# Mutating a nanobody against a Clostridium BMC domain-containing protein

The target was a BMC domain-containing protein from Clostridium.

Target sequence: MNKSIGIIETLGYTAALIAADMMLKMAYVDIVKIETIGSGLVSTIIEGDIESVKVALEVGAEAARSSGELIGIHSIAKPLLDLKHEVL

Starting nanobody, numbered sequentially rather than by an antibody scheme: QVKLEESGGGLVQAGGSLRLSCAASGSTSDIFYTGWFRQAPGKEREFVADIFSVLGSTYYADSVKGRFTIYRDNYKNTVYLQMNSLKPEDTAVYYCNALLFTTMQNYWGQGTQVTVSS

The two are predicted to dock like this:
Amino acid sequence: MNKSIGIIETLGYTAALIAADMMLKMAYVDIVKIETIGSGLVSTIIEGDIESVKVALEVGAEAARSSGELIGIHSIAKPLLDLKHEVL
Amino acid sequence: QVKLEESGGGLVQAGGSLRLSCAASGSTSDIFYTGWFRQAPGKEREFVADIFSVLGSTYYADSVKGRFTIYRDNYKNTVYLQMNSLKPEDTAVYYCNALLFTTMQNYWGQGTQVTVSS
Repeated sequence: MNKSIGIIETLGYTAALIAADMMLKMAYVDIVKIETIGSGLVSTIIEGDIESVKVALEVGAEAARSSGELIGIHSIAKPLLDLKHEVL
Repeated sequence: QVKLEESGGGLVQAGGSLRLSCAASGSTSDIFYTGWFRQAPGKEREFVADIFSVLGSTYYADSVKGRFTIYRDNYKNTVYLQMNSLKPEDTAVYYCNALLFTTMQNYWGQGTQVTVSS
């Protein structure tokens, strides 16, 4: 089965790095990519088992809000195709 | 599908308290996030407080910290917003929002009016 994908969007790279650090410390996820998408918006893409992605997105969102501005979170649970290449 | 039913709004004097309820029915096990938002006349909808379902992490807008508490009843699929030390500025329609994890779809309640008189 494909792993689940989580995406956290922040305003500012510092918020993205703090969120990524917390997600890696608190959950079994991998950082697939951290990408600046324009005008200070940063997308952090993670993968892991569905339960791990849920934990990561929760702790990452809290970390992002304490250090900057959380813009959004997304997930793709057990994608039928390898959608991370299509998103990235 | 999820249906959200808000209750607990009303008229209260400044300094008073109200407890809002957001009862969820339907596919409630997929709810990942529940938030309270409010909208006063002529203003944009603003964030008040939220709670995540896995660890129960909470977050509050600066304007309500120390006065409002969000919490979940694990048995009833209900999220509460306890509002203490109410101010006239808190007057608004309060909306409940739930986010389902697998679809990333948001569901909104119809809103409940909170009116705080001085």

All structures and binding changes described here were computed, and none was measured in the lab.

## Round 1: L55I/G56L

The first mutations altered neighboring residues in the binder's CDR2. The starting nanobody had no reliable pose on the target, so neither had known contacts. The pair was computed to be unfavorable. The variant also lacked a clear pose, leaving no structural explanation.

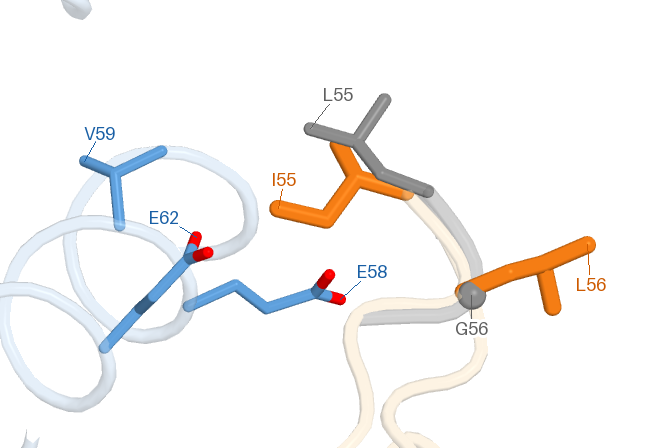
L55I/G56L near target E58, V59 and E62, with old side chains in gray, new ones in orange and target residues in blue. In every panel, a dashed line is a polar contact in that particular model; the description keeps to bonds found in a majority of the models.

## Round 2: S57D/M104F

Again from the starting sequence, an acid replaced S57 in CDR2 and an aromatic ring replaced M104 in CDR3, neither of which had an established partner. This was predicted to diminish binding, and the nanobody's placement remained uncertain.

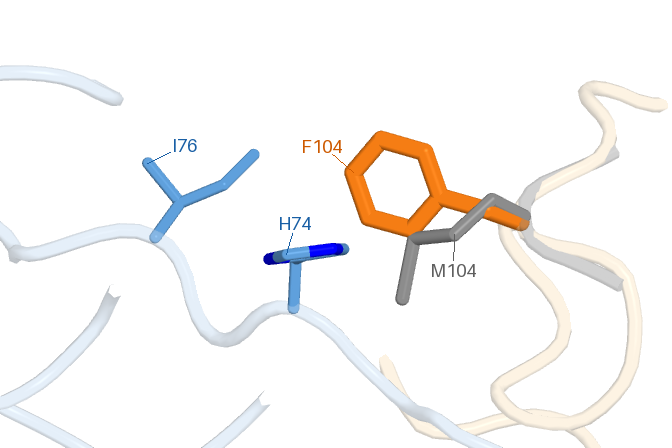
M104F near target H74 and I76.

## Round 3: S53D/V54L/Y59Q

These CDR2 mutations added a negative charge, lengthened a hydrophobic side chain and removed a ring, all at positions without defined contacts. The combination was computed to be unfavorable. No dependable pose emerged to show why.

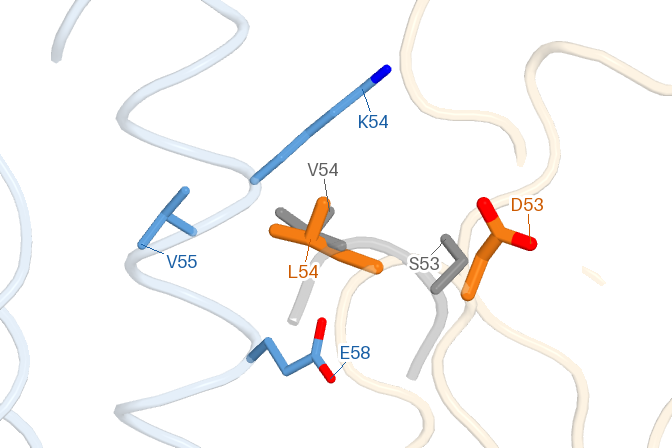
V54L and S53D with target K54, V55 and E58.

## Round 4: F52N/M104I

A small amide replaced the ring of F52 in CDR2, and branched isoleucine replaced M104 in CDR3. The original contacts were unknown. Predicted binding diminished, again without a settled pose, and the starting sequence remained the current lead.

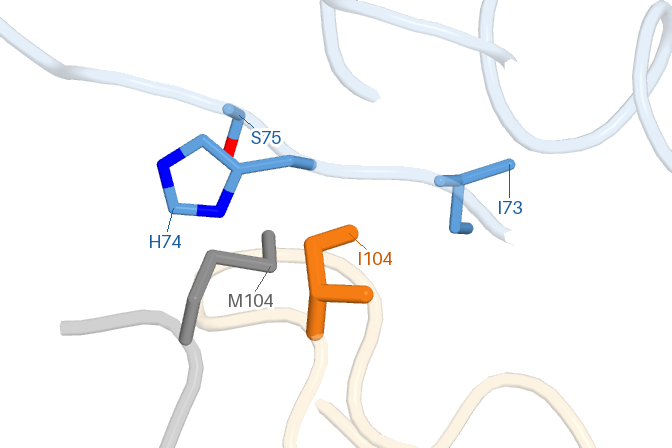
M104I beside target I73, H74 and S75.

## Round 5: S57R

The binder's S57, still without an assigned partner, became a long, positively charged arginine. This was predicted to boost binding, and the variant became the current lead.

The nanobody now had a defined pose. R57 packed against E58 and E62 on a target helix, forming a backbone hydrogen bond with the former and a salt bridge with the latter. Complementary charge may have helped this particular sequence settle onto the acidic patch.

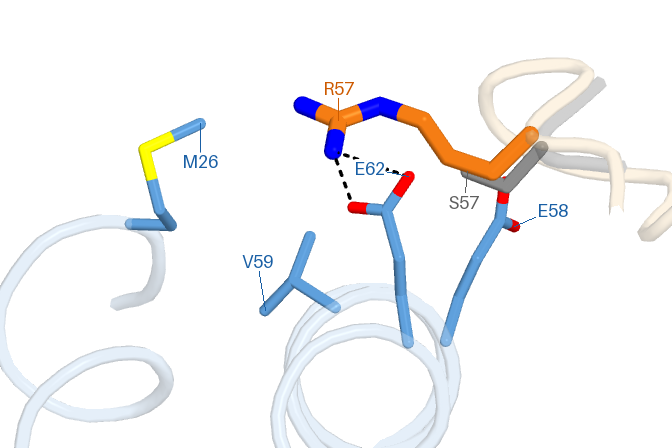
S57R with target M26, E58, V59 and E62.

## Round 6: V54S/F101L

In the current lead, V54 of CDR2 packed against target K54 and made a backbone hydrogen bond to target E58. F101 of CDR3 lay against target I50, K54, S75 and A77, with a backbone hydrogen bond to that serine. Shrinking both was computed to be strongly unfavorable. The pose became unreliable, possibly through lost hydrophobic packing at either site.

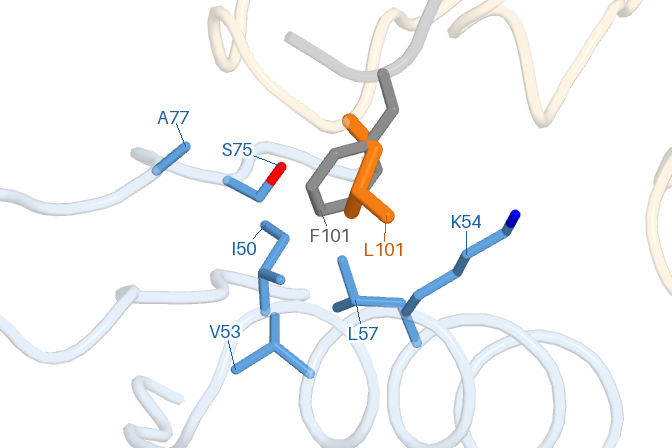
F101L among target I50, V53, K54, L57, S75 and A77.

## Round 7: V54L

The binder's V54, which touched target K54 and E58, was lengthened to leucine on its own. The prediction was a large drop in binding. No clear pose remained, so contacts could not explain why so conservative a mutation was poorly tolerated in this sequence.

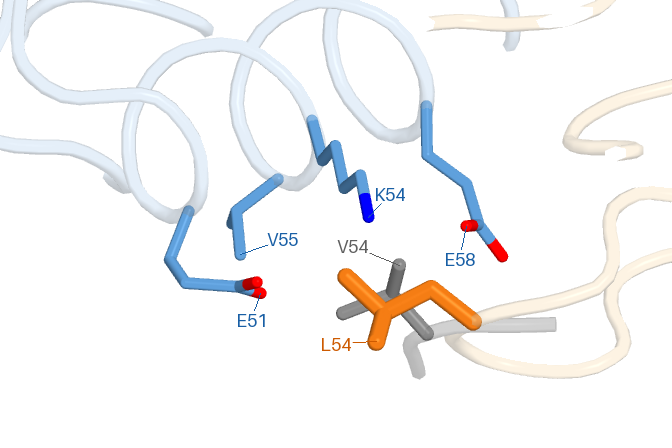
V54L near target E51, K54, V55 and E58.

## Round 8: S29D/Y33L/V54L

The same leucine was combined with mutations at S29 and Y33 in CDR1, neither of which touched the target consistently. Together they were predicted to boost binding greatly, and all three were carried into the current lead.

L54 retained the valine's contacts and also reached target V55, while the binder's T102 gained packing on target A77. D29 and L33 made no steady contact. Since V54L alone had been unfavorable, one or both CDR1 mutations probably helped indirectly, perhaps by altering how the loops sat together.

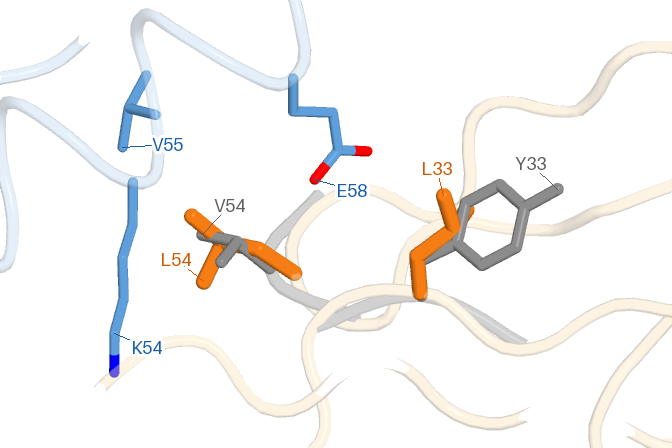
V54L and Y33L with target K54, V55 and E58.

## Round 9: F52W/R57S/T102S

The binder's F52 rested on target E58, A61 and I73, R57 paired with target E62, and T102 touched target A77. Enlarging the first and shortening the others was computed to be strongly unfavorable.

W52 kept the ring's contacts and added a hydrogen bond to target E62. S57 hydrogen bonded to target E58 but could not form a salt bridge. Both S102 and F101 lost touch with target A77, and the binder's D50 ended up near the like-charged target E62. That repulsion and the looser CDR3 packing may have outweighed the new hydrogen bonds, though no single mutation could be blamed.

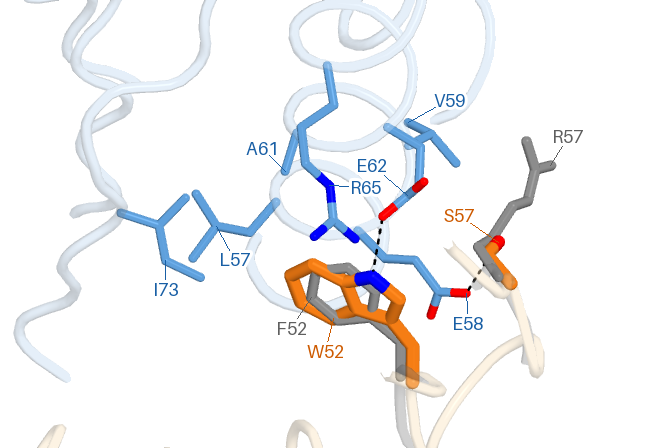
F52W/R57S with target L57, E58, V59, A61, E62, R65 and I73.

## Round 10: T34I/L54S/F101L

T34 in CDR1 had no steady target contact, whereas L54 packed on target K54 and V55, and F101 covered target I50, V53, K54, S75 and A77. Mutating all three was predicted to diminish binding sharply. The nanobody lost its defined placement, plausibly because two hydrophobic contact residues had been trimmed at once.

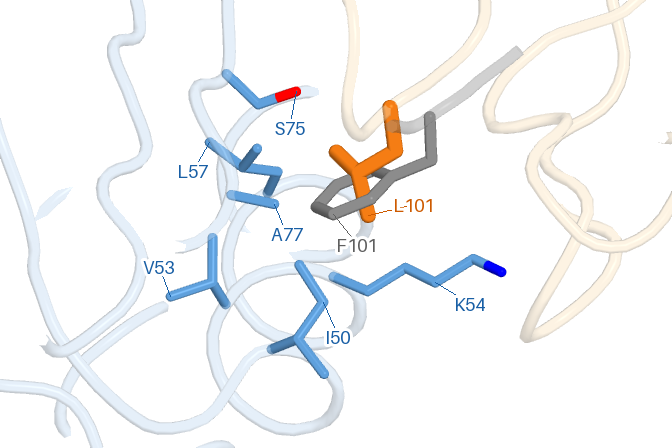
F101L with target I50, V53, K54, L57, S75 and A77.

## Round 11: D50Y/F101L

Here F101L was paired with tyrosine at D50, a CDR2 residue that formed a salt bridge with target R65. The computed effect was highly unfavorable, and the pose was no longer trustworthy. Tyrosine cannot supply the negative charge, and leucine offers less surface than phenylalanine, so either could have contributed.

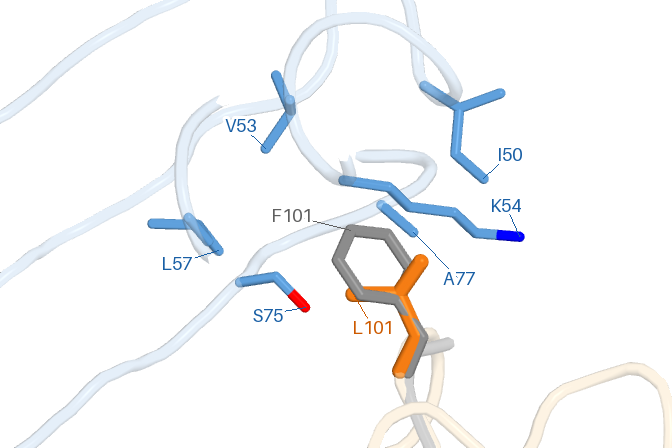
F101L set against target I50, V53, K54, L57, S75 and A77.

## Round 12: F32A/R57S/F101L

F32 in CDR1 packed on target K54, L57 and I73, beside the patch covered by F101. Both rings were removed, along with the arginine that paired with target E62. Predicted binding fell steeply, and no convincing pose survived. The two rings probably shielded a shared hydrophobic surface, although their separate contributions were not tested.

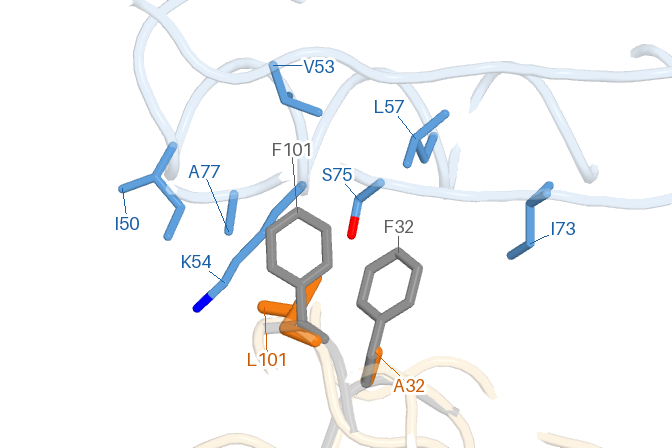
F101L and F32A with target I50, V53, K54, L57, I73, S75 and A77.

## Round 13: F52K

Lysine alone replaced the binder's F52, which lay against target E58, A61 and I73. The mutation was computed to be strongly unfavorable, and it left the pose undefined. Despite the nearby glutamates, this spot likely suited a flat, nonpolar ring better than a flexible, charged chain.

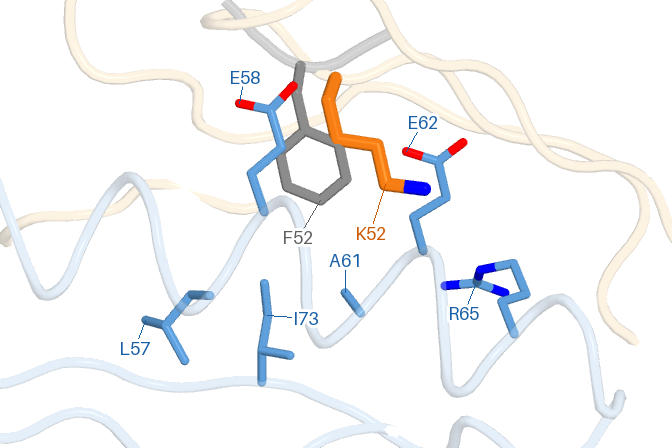
F52K near target L57, E58, A61, E62, R65 and I73.

## Round 14: G56W

G56 in CDR2, which hydrogen bonded to target E58 through its backbone, became tryptophan. This was predicted to diminish binding severely, with no reliable pose. Glycine permits backbone angles that other residues resist, so the loop may have needed it to fold around the glutamate.

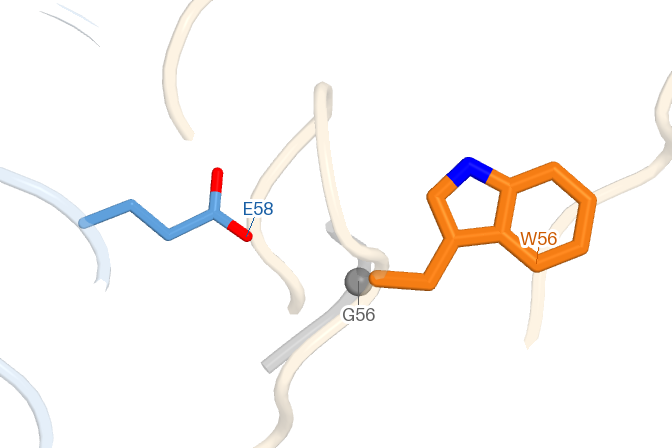
G56W beside target E58.

## Round 15: L55Y/G56N/R57Q

Each of these consecutive CDR2 residues made a backbone hydrogen bond to target E58. L55 and R57 also packed on it, and R57 paired with target E62. Replacing the whole stretch was computed to be very unfavorable. The pose was lost, consistent with a disturbed loop shape, though the mutations could not be separated.

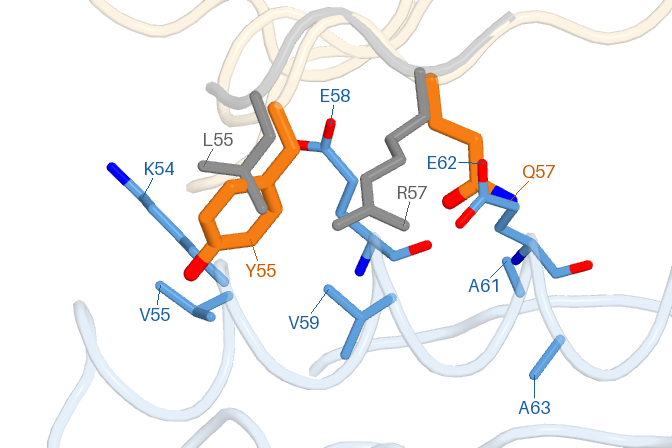
R57Q and L55Y with target K54, V55, E58, V59, A61, E62 and A63.

## Round 16: L54F/G56E

A ring replaced the binder's L54, which packed on target K54 and V55, and an acid replaced G56, whose backbone bonded to target E58. A large loss of binding was predicted, and placement became uncertain. Possible causes included extra bulk, loss of the glycine and repulsion from the target's glutamate.

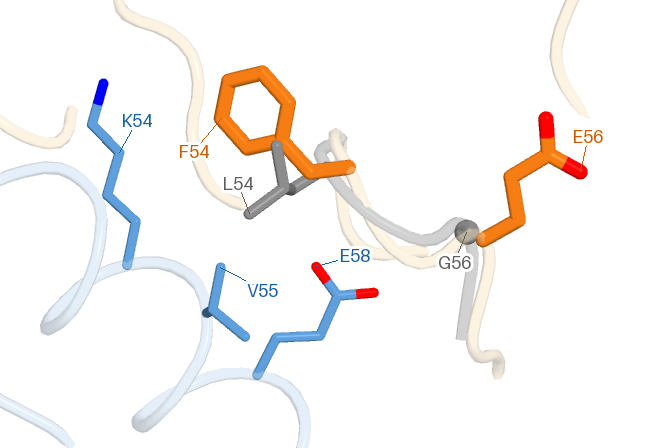
L54F/G56E near target K54, V55 and E58.

## Round 17: L54M/L55F

The binder's L54 sat on target K54 and V55, and L55 on target E58. Exchanging them for other hydrophobic residues was computed to be markedly unfavorable.

The pose held: M54 kept the leucine's contacts, F55 additionally reached target V55 and V59, and F32 gained target E58. However, G56 lost its hydrogen bond to target E58, F52 left target I73, and F101 left target A77. The new side chains may have nudged the nanobody away from its better fit.

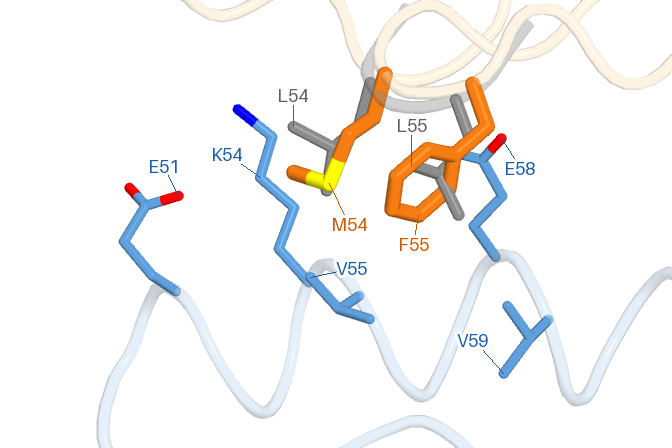
L54M/L55F with target E51, K54, V55, E58 and V59.

## Round 18: Y59S

Y59 in CDR2 packed against target R65, and an aromatic ring is a good partner for arginine's flat, charged end. Cutting it back to serine was predicted to diminish binding substantially.

S59 only grazed that arginine. Although F32 gained contact with target E58, F52 slipped off target I73, F101 off target V53 and T102 off target A77. The tyrosine therefore seemed to steady the wider interface.

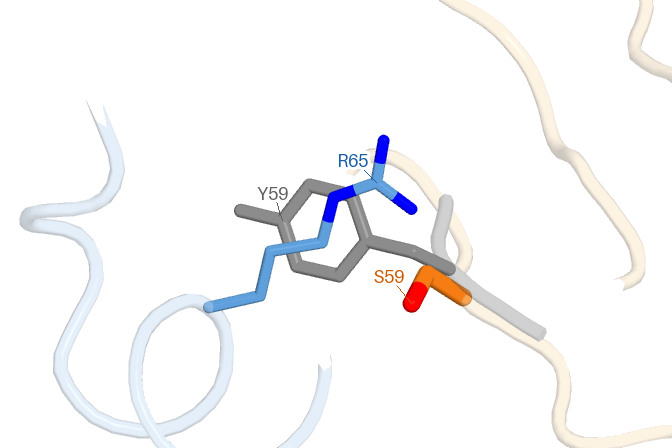
Y59S beside target R65.

## Round 19: R57S/Q105E

The binder's R57, which contacted target E58 and E62, returned to serine, while Q105 in CDR3, which had no steady contact, became glutamate. The pair was computed to be favorable and became the current lead.

S57 kept the packing and backbone hydrogen bond to target E58 and added a further hydrogen bond to it, but no longer touched target E62. E105 had no steady partner. The salt bridge was thus dispensable in this background. The added hydrogen bond may have compensated, but neither mutation was tested alone here.

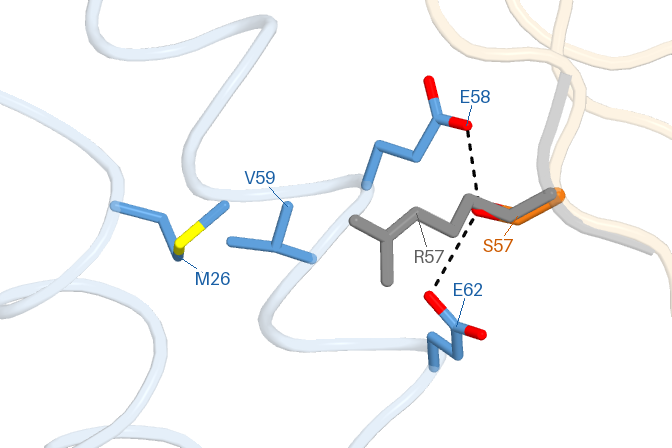
R57S with target M26, E58, V59 and E62.

## The resulting design

The best design overall came from round 19 and carried S29D/Y33L/V54L/Q105E relative to the start. It had a confidently modelled interface and far better predicted binding.

Final sequence: QVKLEESGGGLVQAGGSLRLSCAASGSTDDIFLTGWFRQAPGKEREFVADIFSLLGSTYYADSVKGRFTIYRDNYKNTVYLQMNSLKPEDTAVYYCNALLFTTMENYWGQGTQVTVSS

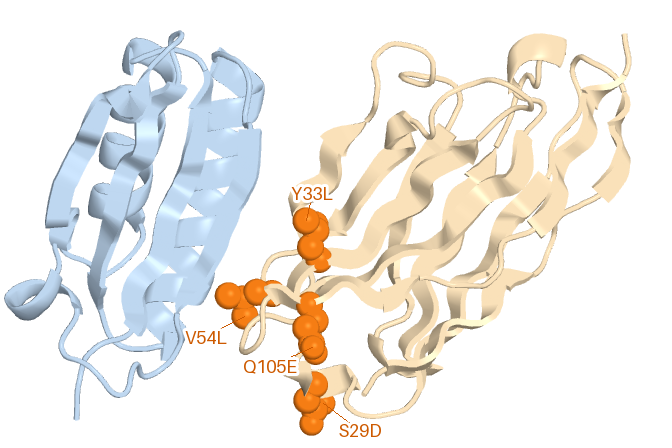
The whole final complex, with the target in pale blue, the binder in pale orange and side chains that differ from the start as orange spheres.

## What this target wants from a binder

The predictions favored aromatic cover over a target helix and its neighboring strand. Binder F32 lay on target K54, L57 and I73, F52 on target E58, A61 and I73, and F101 on target I50, V53, K54, S75 and A77. The backbone of F101 also bonded to target S75, while T102 packed on target A77 and M104 on target H74 and S75. Of these positions, only 52 was mutated alone, so the evidence for the others was less direct.

Target E58 called for a close-fitting CDR2 loop, with backbone hydrogen bonds from L55, G56 and S57. The predictions favored leucine at 55 and glycine at 56, with either serine or arginine at 57 depending on the background. Leucine at binder position 54 suited target K54 and V55, but was favorable only alongside the CDR1 mutations. Target R65 was served by an acid at binder position 50 and an aromatic ring at 59.

The predictions argued against lysine at binder position 52, serine at 59 and replacing G56. Combinations that shrank F101 or put rings at 54 or 55 also fared poorly. Extra local contacts did not help when packing elsewhere loosened, and residues without target contacts could change how an interface mutation fared.